Designing a minibinder against a Lentzea DUF5753 protein

The chemical problem at this site is that a greasy, largely helical patch lies right beside a run of charged side chains. A binder has to cover leucine, methionine and aromatic rings while also accommodating nearby carboxylates. The target is a DUF5753 domain-containing protein from Lentzea, possibly just one domain of it.

Target sequence: MRLRTVVEHLNAAATMTCWHTHMVPLFLQTSDYMRAVLHASSTASGDELEARVQARLAMQELLQNVVKSTFVIHELALRLMVGGAEVQSAQVLHLMFMANRQNITVRIVPAANGAHAGLAGPFTRLTFAKYEPLIWVETENSSLFAEADAAIEGYERVIRALDDDALDVDASKELMVRLYENLCVNY

Starting 69-residue binder: MTEAERRRRAFDDEAYDFYVRWFYKKKRGEADDEEDAEIERMVRRTRRQARRDRDGRGRYDFVPPDEDR

Co-folded model of the target and the binder:
Amino acid sequence: MRLRTVVEHLNAAATMTCWHTHMVPLFLQTSDYMRAVLHASSTASGDELEARVQARLAMQELLQNVVKSTFVIHELALRLMVGGAEVQSAQVLHLMFMANRQNITVRIVPAANGAHAGLAGPFTRLTFAKYEPLIWVETENSSLFAEADAAIEGYERVIRALDDDALDVDASKELMVRLYENLCVNY
Amino acid sequence: MTEAERRRRAFDDEAYDFYVRWFYKKKRGEADDEEDAEIERMVRRTRRQARRDRDGRGRYDFVPPDEDR
Repeated sequence: MRLRTVVEHLNAAATMTCWHTHMVPLFLQTSDYMRAVLHASSTASGDELEARVQARLAMQELLQNVVKSTFVIHELALRLMVGGAEVQSAQVLHLMFMANRQNITVRIVPAANGAHAGLAGPFTRLTFAKYEPLIWVETENSSLFAEADAAIEGYERVIRALDDDALDVDASKELMVRLYENLCVNY
Repeated sequence: MTEAERRRRAFDDEAYDFYVRWFYKKKRGEADDEEDAEIERMVRRTRRQARRDRDGRGRYDFVPPDEDR
């Protein structure tokens, strides 16, 4: 039986590996950050905006079903000002402390390294006990799932290259702390 | 495992547990100034411990690191 929805995939997933280029991963976003993203990227307002925030928060609860989650985040995702300095600094603080959770790994790809293997955009790889891996990509209006062996192999090459490029966990935390402190001092 | 590694892991666990409780209190308007200050102390300790582990010893003990230059 093939899984049909994002919810079904996340409920079945053993591991998750995410690559994010310009925003904090959905699973690690605060609700204020979510509102700021939705406000900037859509015409939603009022009750419609809040309904979309609640849907995203409900998806975050599914993270608890995944045994191990790895988030590889480009430094620019932490430097892009989303929602003003108060919202952005709270978001970076949230990321720092969520990274202390034992089943969550956060690693940062520094901007100083220049071009990287993930320039085509963000994606998530899910692995399963009972199913072959798949790639999940969110676009503005759709979720795309890639299951073909060649596509999976291509994304796994990207993941390996990003793994080589990313700071280790400790250096990643230090960078997050520095970015947080700069937001607090300069704004 | 070394004593430094044990201290780092214990700190990570303590910091996560405190943050989660603080986060929900903050959303309910129930976090007090002392709890907020403890979050900021944990931020500073995180940076100091990460630098100590990476660089070995001593470099942080007497000179605060520059934030930016």

Every structure and verdict here comes from a model's prediction, and none from an experiment.

The binder starts with helices 1 and 2 lying across the target's L93, M96, F97 and M98, while its arginines pair with the target's D170, E174 and E181. Each candidate is built on and compared with the best design so far, called the reference. Replacements always refer to binder residues.

1. Y16→D + A50→V + R51→Y ranks far worse, and the model cannot place the binder reliably. In the reference, Y16 rests against the target's M98, N100 and R101, R51 forms a salt bridge with target E174, and A50 hardly reaches the surface. Losing both an aromatic contact and a charge pair could explain the result, though the replacements cannot be judged separately.

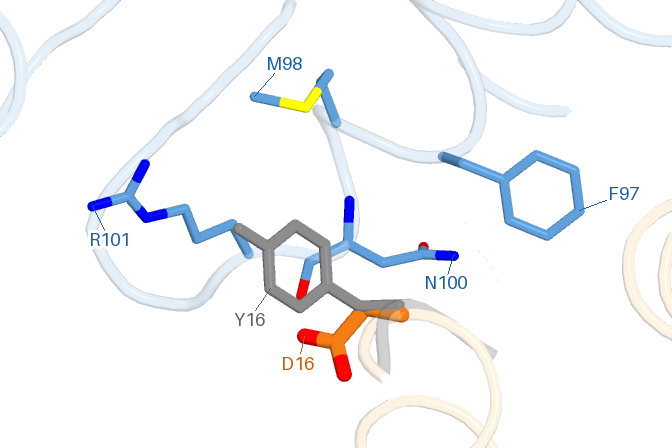
Y16→D overlaid on the reference pose near target M98, N100 and R101, with the old side chain gray, the new one orange and target residues blue. Each close-up shows one of several predicted models, with close polar atoms joined by dashes; the text goes by what most predictions agree on, which may be fewer bonds.

2. R47→M + R54→Y is predicted to be strongly deleterious, leaving no dependable pose. The arginines pair with target E181 and E174, respectively. Neither new side chain is charged, so helix 2 probably loses much of its attraction to this acidic stretch.

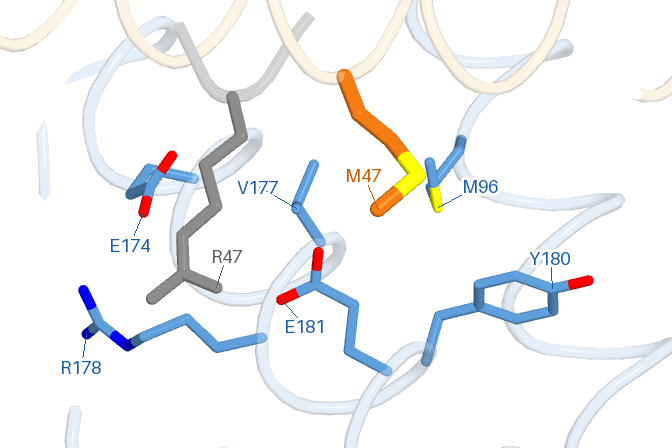
R47→M beside target V177, R178 and E181.

3. Y16→H + I39→K + V43→I ranks much worse, with the binding mode unresolved. In the reference, I39 covers target L93 and F97, and V43 nestles among target M96, F97, V177 and Y180. A lysine charge would suit that oily surface poorly, but crowding by isoleucine or the smaller ring at 16 could also contribute.

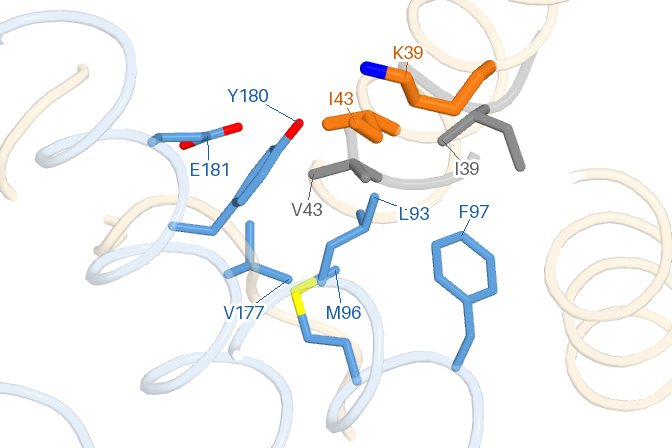
V43→I and I39→K on the reference pose, near target L93, M96, F97 and Y180.

4. F23→H + A50→L is predicted to strengthen binding and becomes the reference. Where alanine only grazes the target, L50 lies against its D170, K173 and E174, presumably using the carbon portions of those charged side chains. H23, like the phenylalanine, only brushes target T30 and H94. The binder's V43 and T46 lose contact with target V177. Leucine looks the likelier source of the gain, but it is not tested alone.

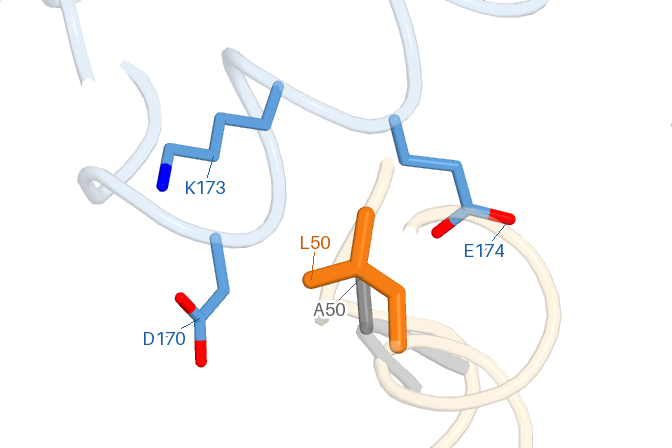
A50→L beside target D170, K173 and E174.

5. For L50→M + D55→N, the predicted effect is strongly negative. M50 keeps target D170 and E174 but loses K173, while position 55 has no lasting contact either way. Branched leucine may fill this spot better than flexible methionine. Still, the binder's V43 regains target V177, and the contacts hardly explain so large a drop.

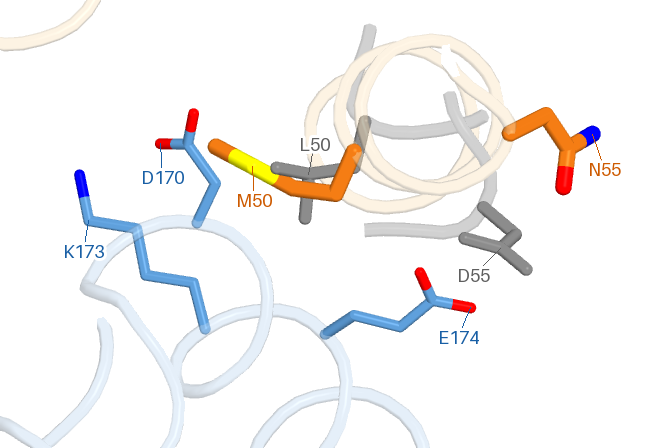
L50→M and D55→N, with target D170, K173 and E174.

6. D12→S + V43→Q + G56→Y ranks far worse and yields no trustworthy complex. Serine cannot reproduce D12's salt bridge with target K173, and glutamine puts a polar amide where valine meets target M96, F97 and Y180. Either might be costly, as might losing a flexible loop glycine, although G56 makes no steady contact.

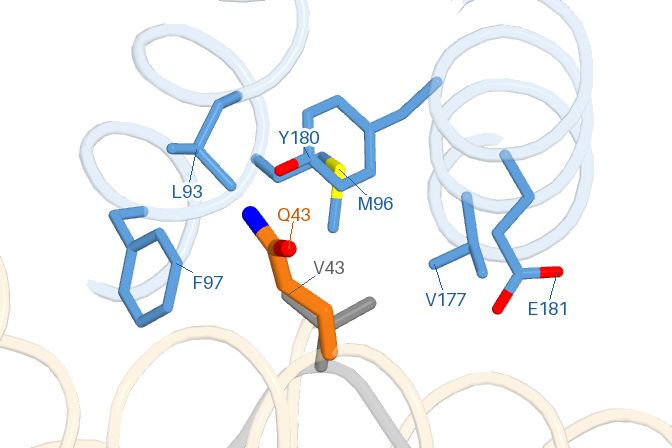
V43→Q on the reference pose, among target M96, F97 and Y180.

7. K27→L + R59→V is predicted to diminish binding sharply. The binder adopts a different pose: position 27 leaves the edge of target S31 for target L57, Q60 and E61, and position 59 loses target L167. The new leucine contacts belong to this other arrangement, so they do not add to the original interface.

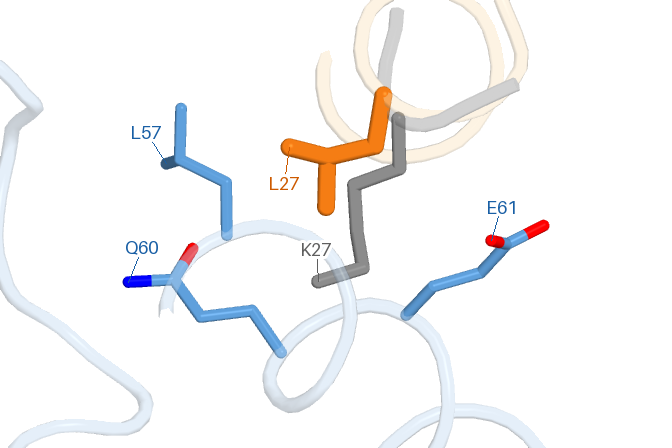
K27→L near target L57, Q60 and E61, with the old binder overlaid on the new pose.

8. R9→L + R57→Q + R59→E ranks worse. R9 hydrogen-bonds to the target's N100 backbone and touches its Q102, and leucine does neither. Position 59 loses target L167, position 57 stays out of contact, and the binder's D12 loses its bridge to target K173. Shedding so much positive charge may also be unhelpful near an acidic surface.

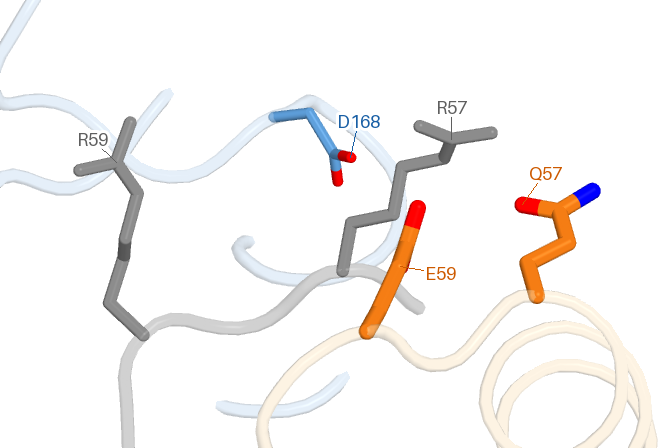
R59→E and R57→Q with target D168, the old binder overlaid on the new pose.

9. M42→L + R47→K is predicted to be beneficial, and both replacements carry forward. L42 retains the contact with target F97. K47 preserves the target V177 contact and E181 salt bridge without arginine's close approach to target R178, which plausibly eases repulsion. Elsewhere, the binder's D12 trades its bridge to target K173 for a backbone hydrogen bond with N100, and its I39 slips off target F97.

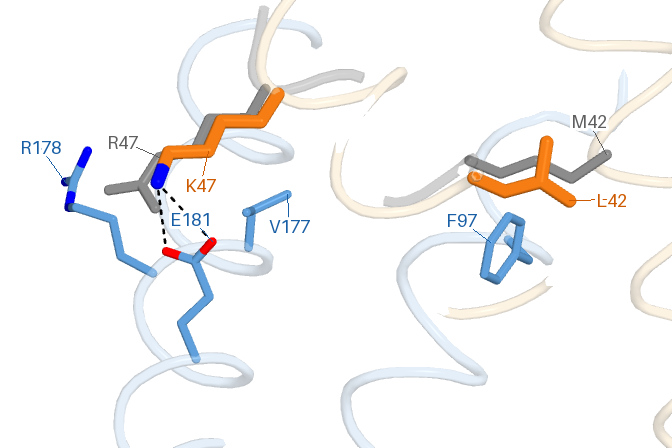
R47→K and M42→L, with target F97, V177, R178 and E181.

10. D13→E + F62→Y is predicted to be neutral, so the reference stays. Position 13 only skims target Q102 afterward, and loop position 62 remains off the interface. The binder's D12 recovers its bridge to target K173 while R9 loses its hydrogen bond to target N100, changes that may offset each other.

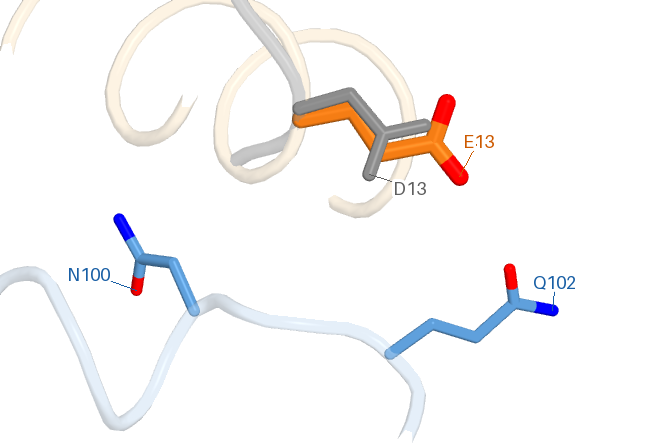
D13→E near target N100 and Q102.

11. R9→Y + A15→G ranks far worse, with no credible placement. The reference uses R9 at target N100 and Q102, and A15 against target F97. Glycine removes that methyl contact and tends to destabilize helices, while tyrosine may be unable to reproduce arginine's hydrogen bond.

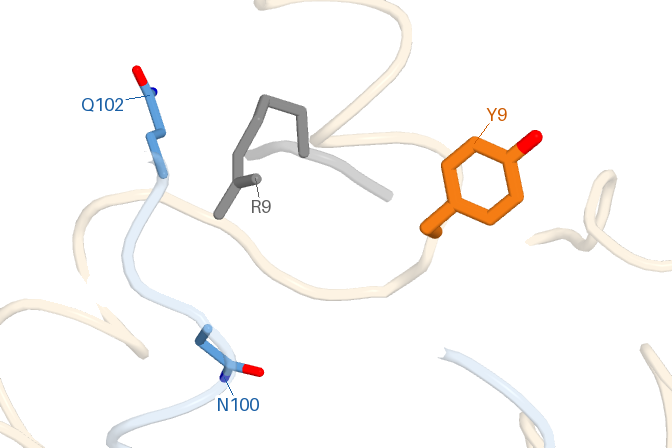
R9→Y on the reference pose, beside target N100 and Q102.

12. The predicted effect of D13→L + R51→F is strongly negative, and the docking becomes uncertain. In the reference, D13 only grazes target N100 and Q102, and R51 now only grazes target E174, so lost contacts explain little. Hydrophobic groups may simply suit these polar margins poorly.

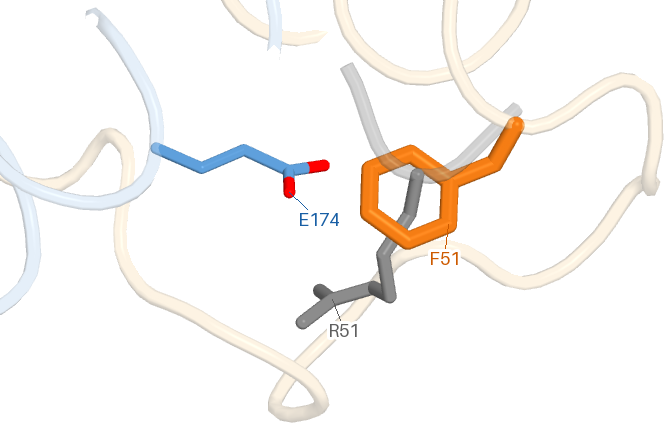
R51→F on the reference pose, near target E174.

13. D12→Q + K27→Q + Y60→G is predicted to boost binding, giving a new reference. Q12 stays against target N100 without the backbone hydrogen bond. Q27 hydrogen-bonds to target S31, which the lysine only brushes, and loop position 60 has no steady contact before or after. The binder's H23 settles against target T30, and its R8 no longer sits close to the like-charged target K173. A better polar fit at the rim is plausible, but no single replacement can take the credit.

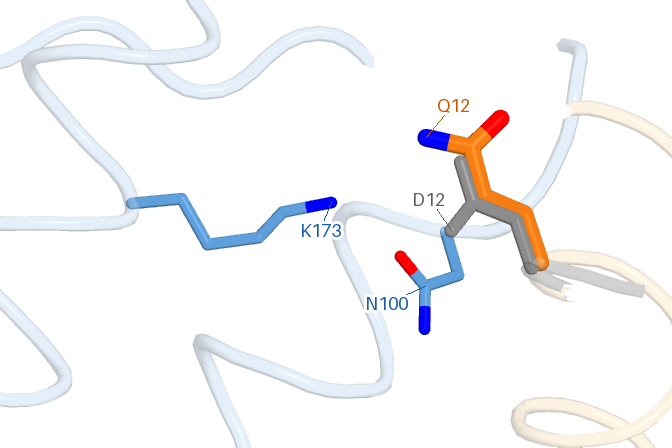
D12→Q with target N100 and K173.

14. A15→V + V43→P ranks much worse, and no convincing pose emerges. Both positions face target F97 in the reference. Valine may crowd the space that alanine fills, and proline likely distorts helix 2 where it meets target M96 and Y180.

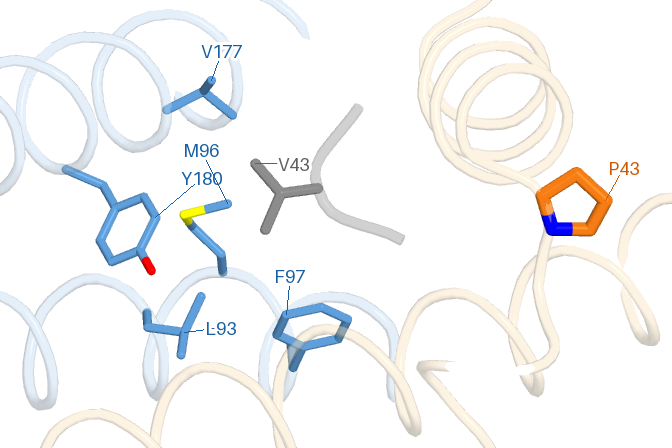
V43→P on the reference pose, near target M96, F97 and Y180.

15. Q12→S + L42→F is predicted to weaken binding greatly. The pose shifts, and serine loses glutamine's contact with target N100. F42 still touches target F97, but its larger ring may push the binder out of register.

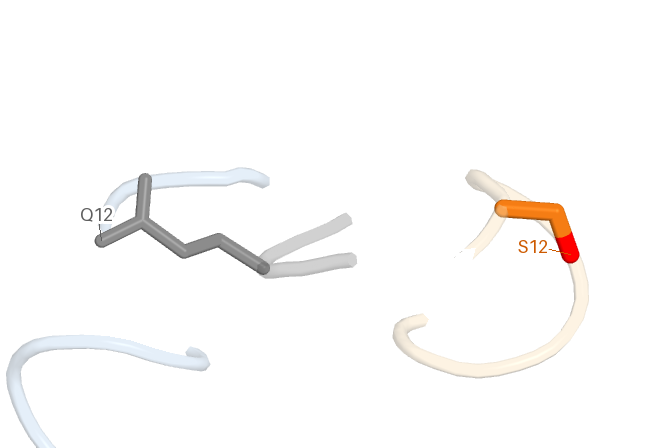
Q12→S, with the old binder overlaid on the new pose.

16. K47→P + R54→L is predicted to be highly deleterious, with the binder's position left undefined. These replacements remove the charges that pair with target E181 and E174, as in candidate 2. Proline adds the risk of kinking helix 2.

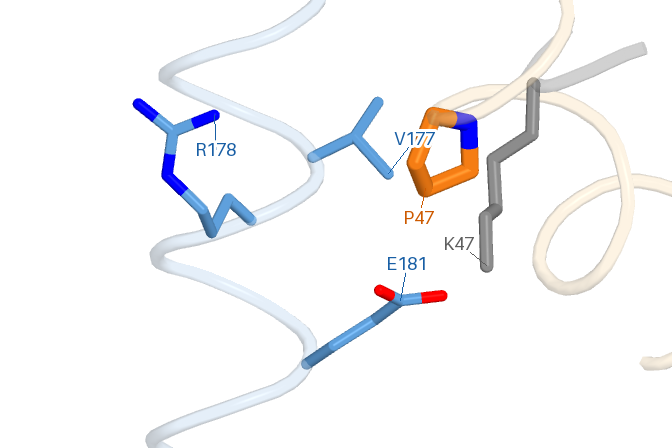
K47→P on the reference pose, beside target V177, R178 and E181.

17. H23→Q + V43→A ranks far worse. Q23 exchanges contact with target T30 for a hydrogen bond to target H94, while A43 only skims target L93, M96 and F97 and loses Y180. The binder's I39 regains target F97, but its Y19 and W22 lose target L93 and its R9 loses target Q102. An underfilled hydrophobic center is a reasonable suspect.

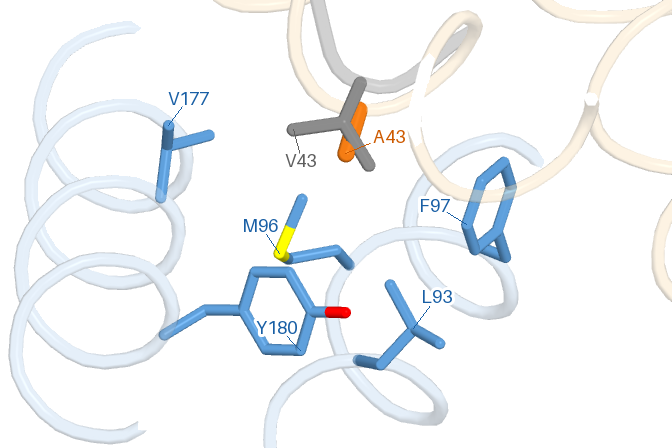
V43→A among target L93, M96, F97 and Y180.

The best design overall is candidate 13, which ranks far better than the start and has a confidently predicted interface. It carries D12→Q + F23→H + K27→Q + M42→L + R47→K + A50→L + Y60→G.

Final sequence: MTEAERRRRAFQDEAYDFYVRWHYKKQRGEADDEEDAEIERLVRRTKRQLRRDRDGRGRGDFVPPDEDR

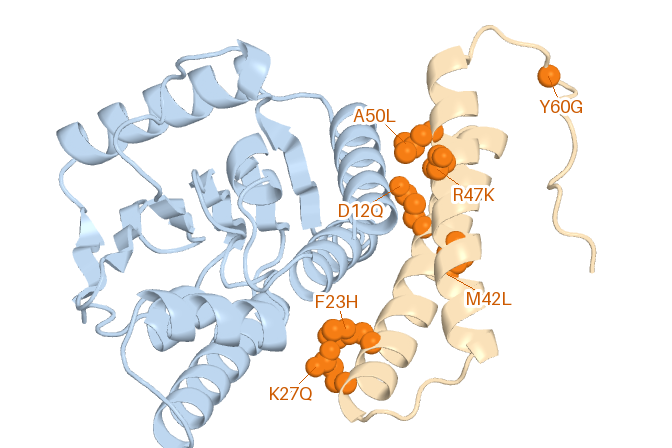
The final complex, with the target pale blue, the binder pale orange and side chains that differ from the start as orange spheres.

So what does this target want? The predictions favor a closely fitted hydrophobic center over its L93, M96, F97 and M98. The binder supplies a small A15, aromatic Y16, Y19 and W22, and aliphatic I39, L42 and V43. Every candidate that replaces V43 ranks far worse, though each includes other changes.

Along the target's charged helix, the predictions favor binder K47 opposite E181, R54 opposite E174, and L50 lying across D170, K173 and E174. At the rim they favor polar binder side chains: R9 and Q12 at target N100, H23 at T30, Q27 at S31 and E40 at Y180.

The changes to avoid, judging from these combined replacements, are proline or glycine in the contact helices, charged or polar groups in the oily center, serine at 12, hydrophobic replacements along the polar rim, and removing the positive charges at 47 and 54 together.